# Minibinder design against a Giardia trafficking protein particle complex subunit

The target is a trafficking protein particle complex subunit from Giardia intestinalis.

Target sequence: MPPLQFYVYRRSGALLYFRAFEHADDAPMDMLAGLLFALRRSSVALTPGEDARLEFFKTDTYTCHIYETASGYWFVFLTRPESKPLSDELQAIYRDIFVPTVVKNLEWIPATSFQNNEAFTHALDLVVKNMPD

Starting binder, 63 residues: MKEIRKLAKEAFRYMRAIDKYFNGGKPSSFKPEAFRFKNAPENAARILLKLLSEEAEIERKKQ

Predicted starting complex, target first:
Amino acid sequence: MPPLQFYVYRRSGALLYFRAFEHADDAPMDMLAGLLFALRRSSVALTPGEDARLEFFKTDTYTCHIYETASGYWFVFLTRPESKPLSDELQAIYRDIFVPTVVKNLEWIPATSFQNNEAFTHALDLVVKNMPD
Amino acid sequence: MKEIRKLAKEAFRYMRAIDKYFNGGKPSSFKPEAFRFKNAPENAARILLKLLSEEAEIERKKQ
């Protein structure tokens, strides 16, 4: 199943990037950030002293996949519920797309939006297009 | 535990807000074994699911 949407957030909740592959209308950008924040804070409260990271959560209508980087970025796919875990794919997007096209872009101010980065978008679209069903 | 309950209630409210976009306002449910954590104690996902299920039950009783 291909993803429906892709997000990059700062750990603070600010949206840095958004791409819809389906459901392009009124995406729930702030509500999703709020949900992820609440779940992460819940996991910290449940596992004090551990570096627990949420990798996905599932509902009967969607699955949300999360990769949190050490530098405090959240890479997120929103998919249909049947999707297999995509943490490895999110790590690959960070390593192979975000680092070369965003981090190494000298004009980018770290922790700010890169919504207009065409190189990132083009590479992301190719990866999503080539994902198996 | 009071803080965790507050956070779970907050998460539940956001899930309901998301339902307006993906389910036409119909309530979603977390699936059994809904949460996967890296580096987490074995029971953390079960506790979180239990707290969110309690919020769903509170909501149902208000209907």

Nothing here is measured in a lab: every structure and outcome is a computational prediction.

## 1. A11V and F30L

The A11V/F30L variant is predicted to engage the target more strongly than the starting design. On the binder's first helix, A11 touches target L39, and V11 reaches A38 as well, plausibly filling more of this nonpolar surface. In the binder's loop, L30 keeps the contact F30 makes with target F57 but lets go of T59. Neither mutation is tested alone, and both carry forward in the new incumbent.

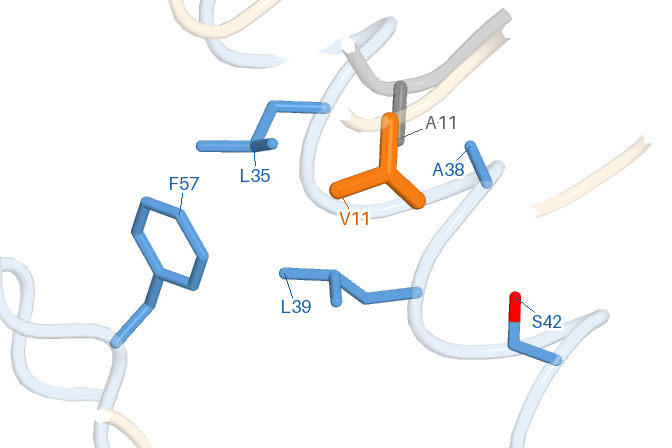
A11V beside target L35, A38, L39 and F57, with the old side chain gray, the new one orange and target residues blue. The close-ups each come from a single predicted structure, whose polar contacts are dashed; the text follows the consensus of the predictions, so the two can differ.

## 2. L7Q and Y14V

In the L7Q/Y14V variant, the modelled interaction with the target is weakened. Both positions lie on the first helix. Q7 rests against target R41, as L7 does, and adds S42. V14 keeps the tyrosine's neighbours, target M31, G34 and L35. The contacts alone do not explain the decline, though a short valine may cover that patch less fully. The incumbent stays.

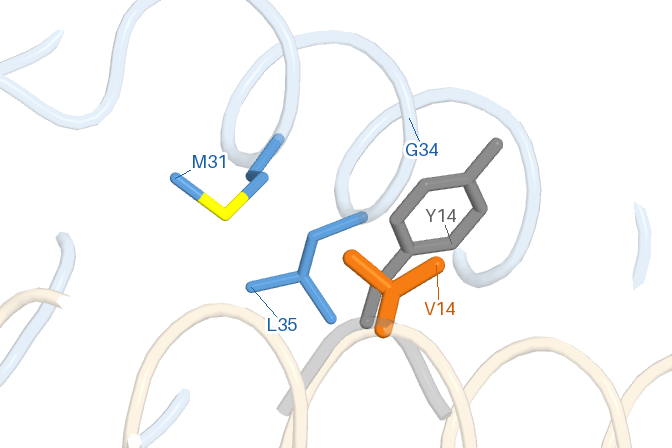
Y14V with target M31, G34 and L35.

## 3. L7D and L30Y

With L7D and L30Y, the binder is predicted to underperform the incumbent by a wide margin. D7 replaces leucine's packing against target R41 with a salt bridge and touches S42. Y30 lies against target T59 instead of F57. The new charge pair may not repay the cost of stripping water from aspartate and giving up nonpolar contact. Both mutations are dropped.

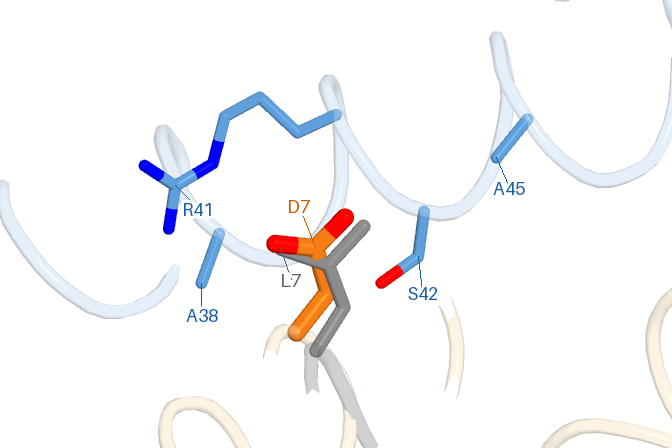
L7D near target R41 and S42.

## 4. Y14A and F22N

The binder with Y14A and F22N is a weaker predicted hit than the incumbent. A14 retains target L35 but loses M31 and G34. At the end of the first helix, F22 nestles against target P28, Y62 and L78, whereas the small, polar N22 only grazes D26 and Y62. Each mutation uncovers nonpolar surface, so either could be responsible, and neither is kept.

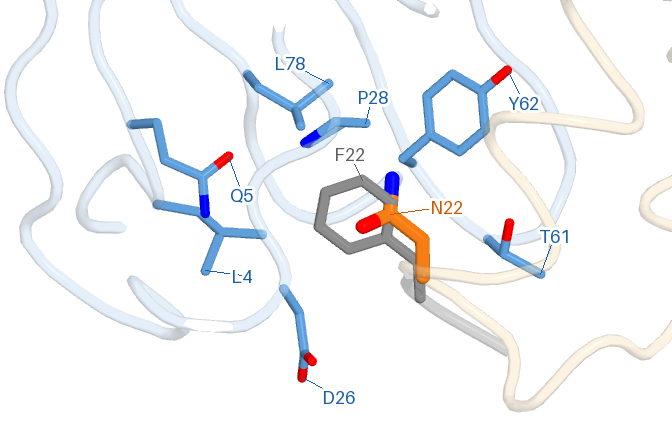
F22N among target D26, P28, Y62 and L78.

## 5. Y21W and F22E

Together, Y21W and F22E reduce predicted affinity for the target. Late in the first helix, W21 keeps the tyrosine's contacts with the target's D26–P28 loop and adds a hydrogen bond to the D26 backbone. E22 gives up the phenylalanine's packing and merely brushes target L4, H23 and Y62. A carboxylate at this largely hydrophobic site is the likelier liability. The incumbent is unchanged.

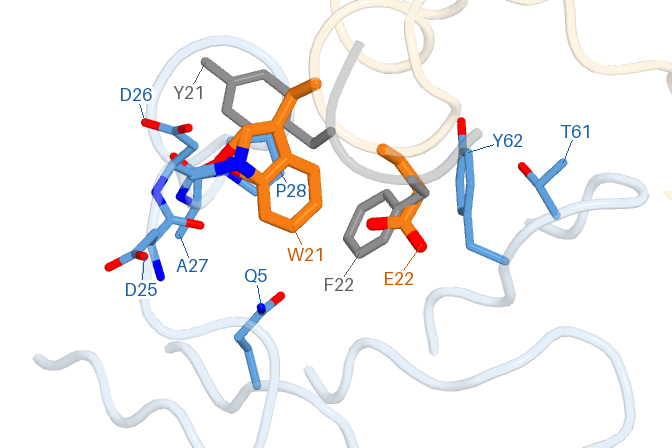
Y21W and F22E with target D26, A27, P28 and Y62.

## 6. S29A, E33Q and K38S

In silico, the S29A/E33Q/K38S variant's affinity declines relative to the incumbent. In the binder's loop, S29 hydrogen-bonds to target D60 through both backbone and side chain, while A29 hardly meets it. On the binder's strand, Q33 sits closer than E33, pairing with the backbone of target K58 and touching T59 and D60. S38 preserves the lysine's contacts with target R53 and E55 and adds a hydrogen bond to the R53 backbone. Losing the D60 bonds, or the positive charge beside E55, may outweigh these gains. None of the three is kept.

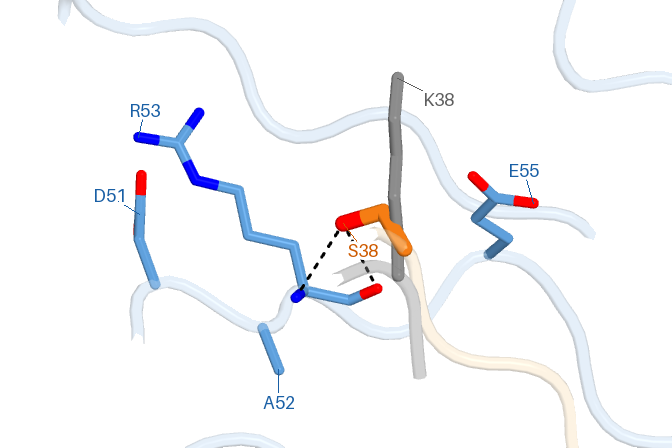
K38S next to target R53 and E55.

## 7. A34S, A40M and A44K

The A34S/A40M/A44K variant is computed to engage the target more strongly than the incumbent. On the strand, S34 keeps the backbone pairing with target K58 and adds a side-chain hydrogen bond to that backbone. In the following loop, A40 scarcely reaches the target, but M40 lies across S43, L46, T47 and A52. On the second helix, K44 extends the alanine's contact with target L46 to T47. The longer side chains plausibly cover surface that alanine leaves open. All three enter the incumbent.

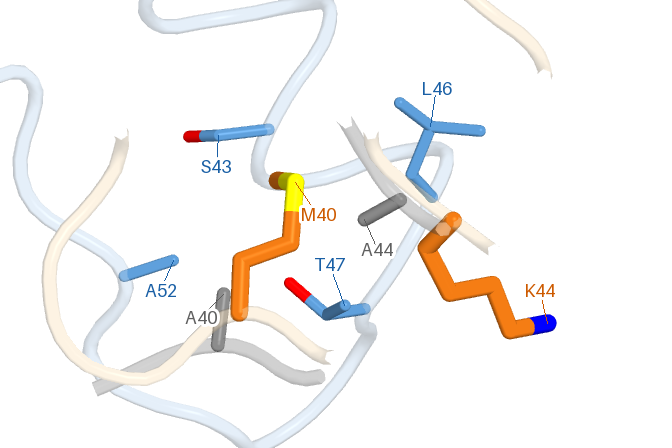
A40M and A44K against target S43, L46, T47 and A52.

## 8. V11T and S34A

In the V11T/S34A variant, the predicted interaction is preserved. T11, similar in shape to valine but more polar, holds target L39 and loses A38. A34 gives up the serine's extra hydrogen bond while still pairing with the backbone of target K58. That bond seems dispensable, which points to M40 or K44 as the main source of the gain in step 7. The incumbent retains V11 and S34.

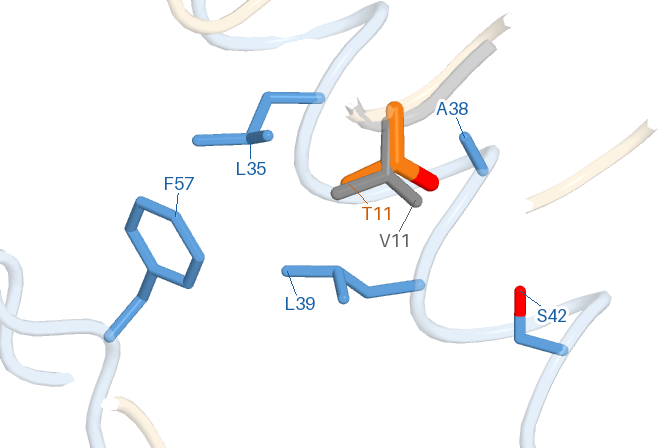
V11T beside target A38 and L39.

## 9. L7I and E33R

With L7I and E33R, the modelled binder performs like the incumbent. I7 keeps a hydrocarbon side chain against target R41 and adds S42. Where E33 makes only glancing contact, R33 pairs with the backbone of target K58 and leans on T59 and D60. Elsewhere, binder E3 loses its salt bridge to target R41. The added contacts bring no net benefit, and neither mutation is adopted.

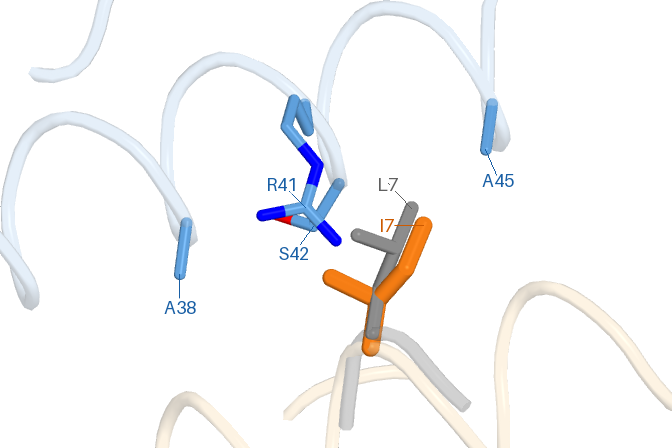
L7I near target R41 and S42.

## 10. F22L and L48I

The binder with F22L and L48I is a much weaker predicted hit than the incumbent. L22 still touches target P28, Y62 and L78, and adds D26. On the second helix, I48 settles against target S42 and L46, which L48 only skims. The contacts offer no clear reason for so large a drop. Leucine may fit less well than a flat ring, or the β-branched isoleucine may suit the helix poorly. Both are discarded.

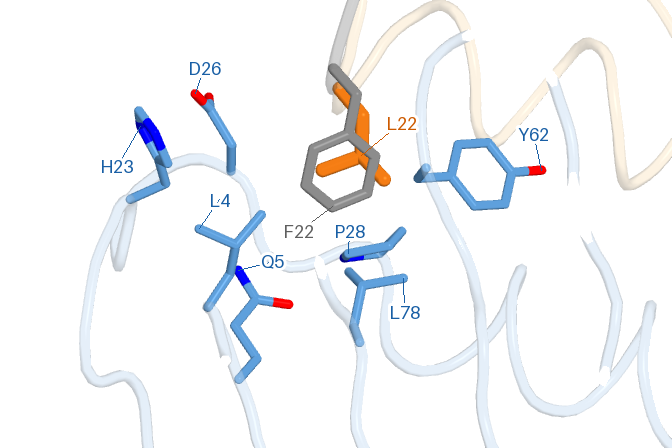
F22L among target D26, P28, Y62 and L78.

## 11. E3A, I18A and F22Y

Combined, E3A, I18A and F22Y sharply reduce predicted affinity. All lie on the first helix. A3 forfeits the salt bridge to target R41. I18 is surrounded by target P28, M31, L32, L35 and Y62, while A18 is only just in reach of M31 and Y62. Y22 keeps the ring's packing and hydrogen-bonds to target Q5 and Y7. A hydrophobic cavity at position 18 is the most plausible cause, though it is not isolated. The incumbent stands.

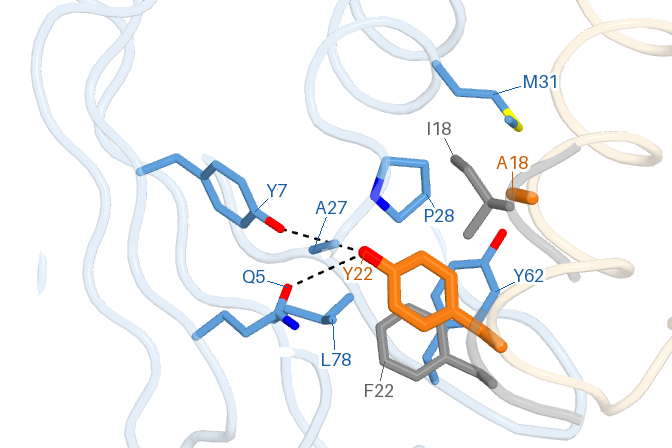
I18A and F22Y with target Q5, Y7, P28, M31 and Y62.

## 12. Y14Q and F37V

In silico, the Y14Q/F37V variant's affinity is on par with the incumbent. Q14 stays on target G34 and L35 but leaves M31, which binder Y21 now touches. On the strand, V37 keeps target S43, R53 and L54 and trades L39 for A52, while binder F35 picks up L39. Neither ring appears essential here, perhaps because neighbours take over the vacated surface. Y14 and F37 remain in the incumbent.

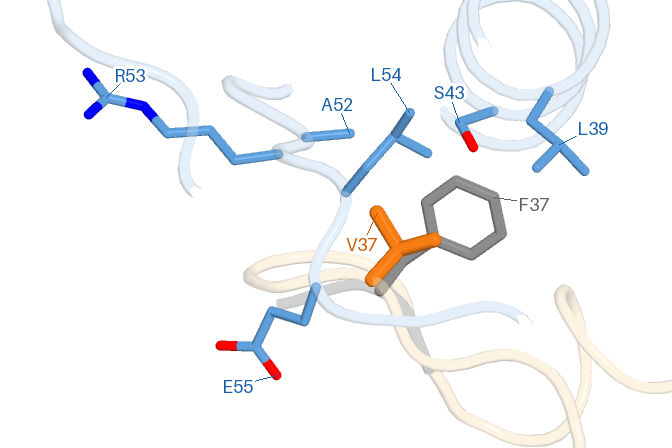
F37V with target L39, S43, A52, R53 and L54.

## 13. V11I, Y14G and Y21W

The V11I/Y14G/Y21W variant is expected to engage the target less strongly than the incumbent. I11 adds target L35 to the valine's contacts. W21 spreads beyond the target's D26–P28 loop to Q5, H23 and L78, and bonds to the D26 backbone. G14, however, makes almost no contact, and binder I18 slips off target P28 and M31. Glycine removes packing and tends to destabilize helices, making it the leading suspect. Nothing carries forward.

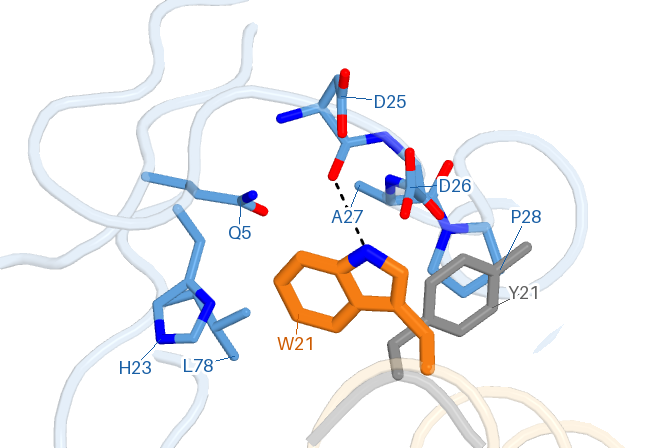
Y21W with target Q5, H23, D26, A27, P28 and L78.

## 14. S28R and S34E

In the S28R/S34E variant, the computed interaction holds level. In the binder's loop, R28 exchanges the serine's contact with target T59 for a salt bridge to D60 and a hydrogen bond to T61. E34 loses the serine's side-chain bond, touches target F56 and still pairs with the K58 backbone. This fits a mainly backbone role for position 34, and the new salt bridge may be too exposed to add much. The incumbent is retained.

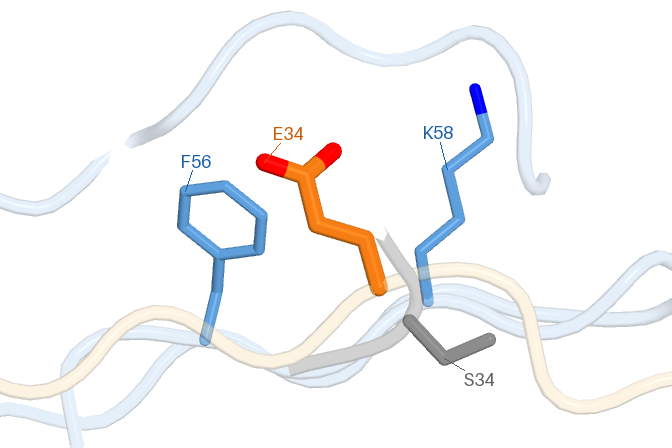
S34E beside target F56 and K58.

## 15. I4R and Y21N

With I4R and Y21N, the binder is predicted to fall far below the incumbent. Near the start of the first helix, R4 keeps target L46 but loses the isoleucine's contact with S42, and binder E3 loses its salt bridge to R41. N21 abandons target A27 and P28 and only brushes D26. Weaker packing at both ends of the helix could explain the size of the loss. Neither mutation is kept.

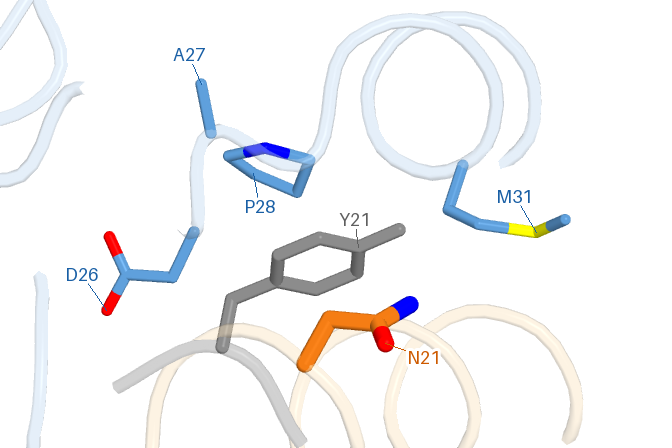
Y21N facing target D26, A27 and P28.

## 16. Y21W and F35I

The binder with Y21W and F35I is a stronger predicted hit than the incumbent. W21 covers the target's D26–P28 loop, bonds to the D26 backbone and reaches Q5. On the strand, I35 keeps the phenylalanine's contact with target F57 and adds L54, and its β-branching generally suits strands. The two may share the gain. The result also suggests that the losses in steps 5 and 13 come from the mutations accompanying Y21W. Both mutations are kept.

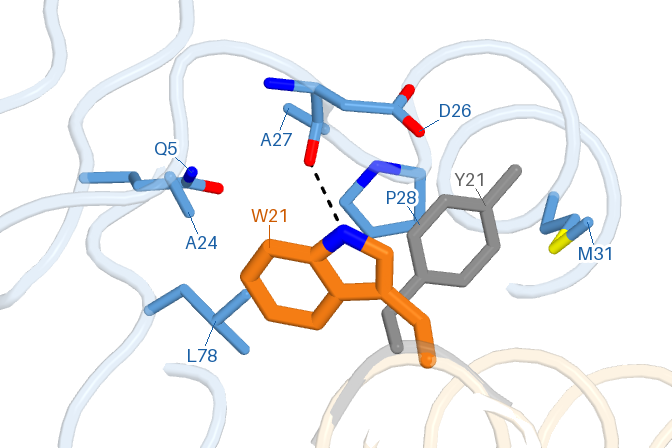
Y21W with target Q5, D26, A27 and P28.

## The best design

The step 16 variant is the best overall and is predicted to be far better than the start, with a confidently modelled interface. It carries A11V, Y21W, F30L, A34S, F35I, A40M and A44K.

Final sequence: MKEIRKLAKEVFRYMRAIDKWFNGGKPSSLKPESIRFKNMPENKARILLKLLSEEAEIERKKQ

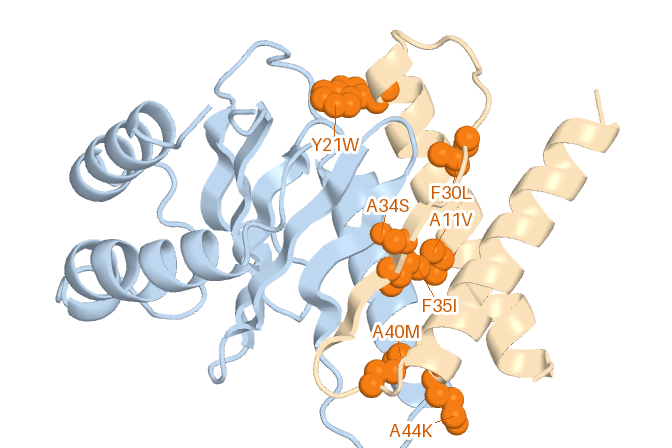
The final complex, with the target pale blue, the binder pale orange and side chains that differ from the start as orange spheres.

## What the target wants

Because every step combines mutations, preferences at single positions are inferences.

The predictions favor a largely hydrophobic first helix along the target's M31–L46 surface. That means isoleucine at binder position 4, leucine or isoleucine at 7, a compact branched residue such as valine at 11, and isoleucine at 18. Position 14 does best with a longer side chain, tyrosine or glutamine. At the helix end, they favor a large aromatic at 21, over target D26–P28, and phenylalanine at 22, against target Y62 and L78. Every variant that replaces F22 fares worse.

The binder's strand should keep its backbone pairing with target R53–K58. Position 34 tolerates alanine, serine or glutamate, while 35 and 37 suit hydrophobic residues facing target L54 and its neighbours. Beyond the strand, the predictions favor long side chains such as M40 and K44 over target L46 and T47.

They disfavor variants that shrink binder positions 18 or 21, put valine, alanine or glycine at 14, or bring polar or charged residues to 4, 7 or 22. Extra hydrogen bonds and salt bridges do not rescue the variants here that give up nonpolar packing.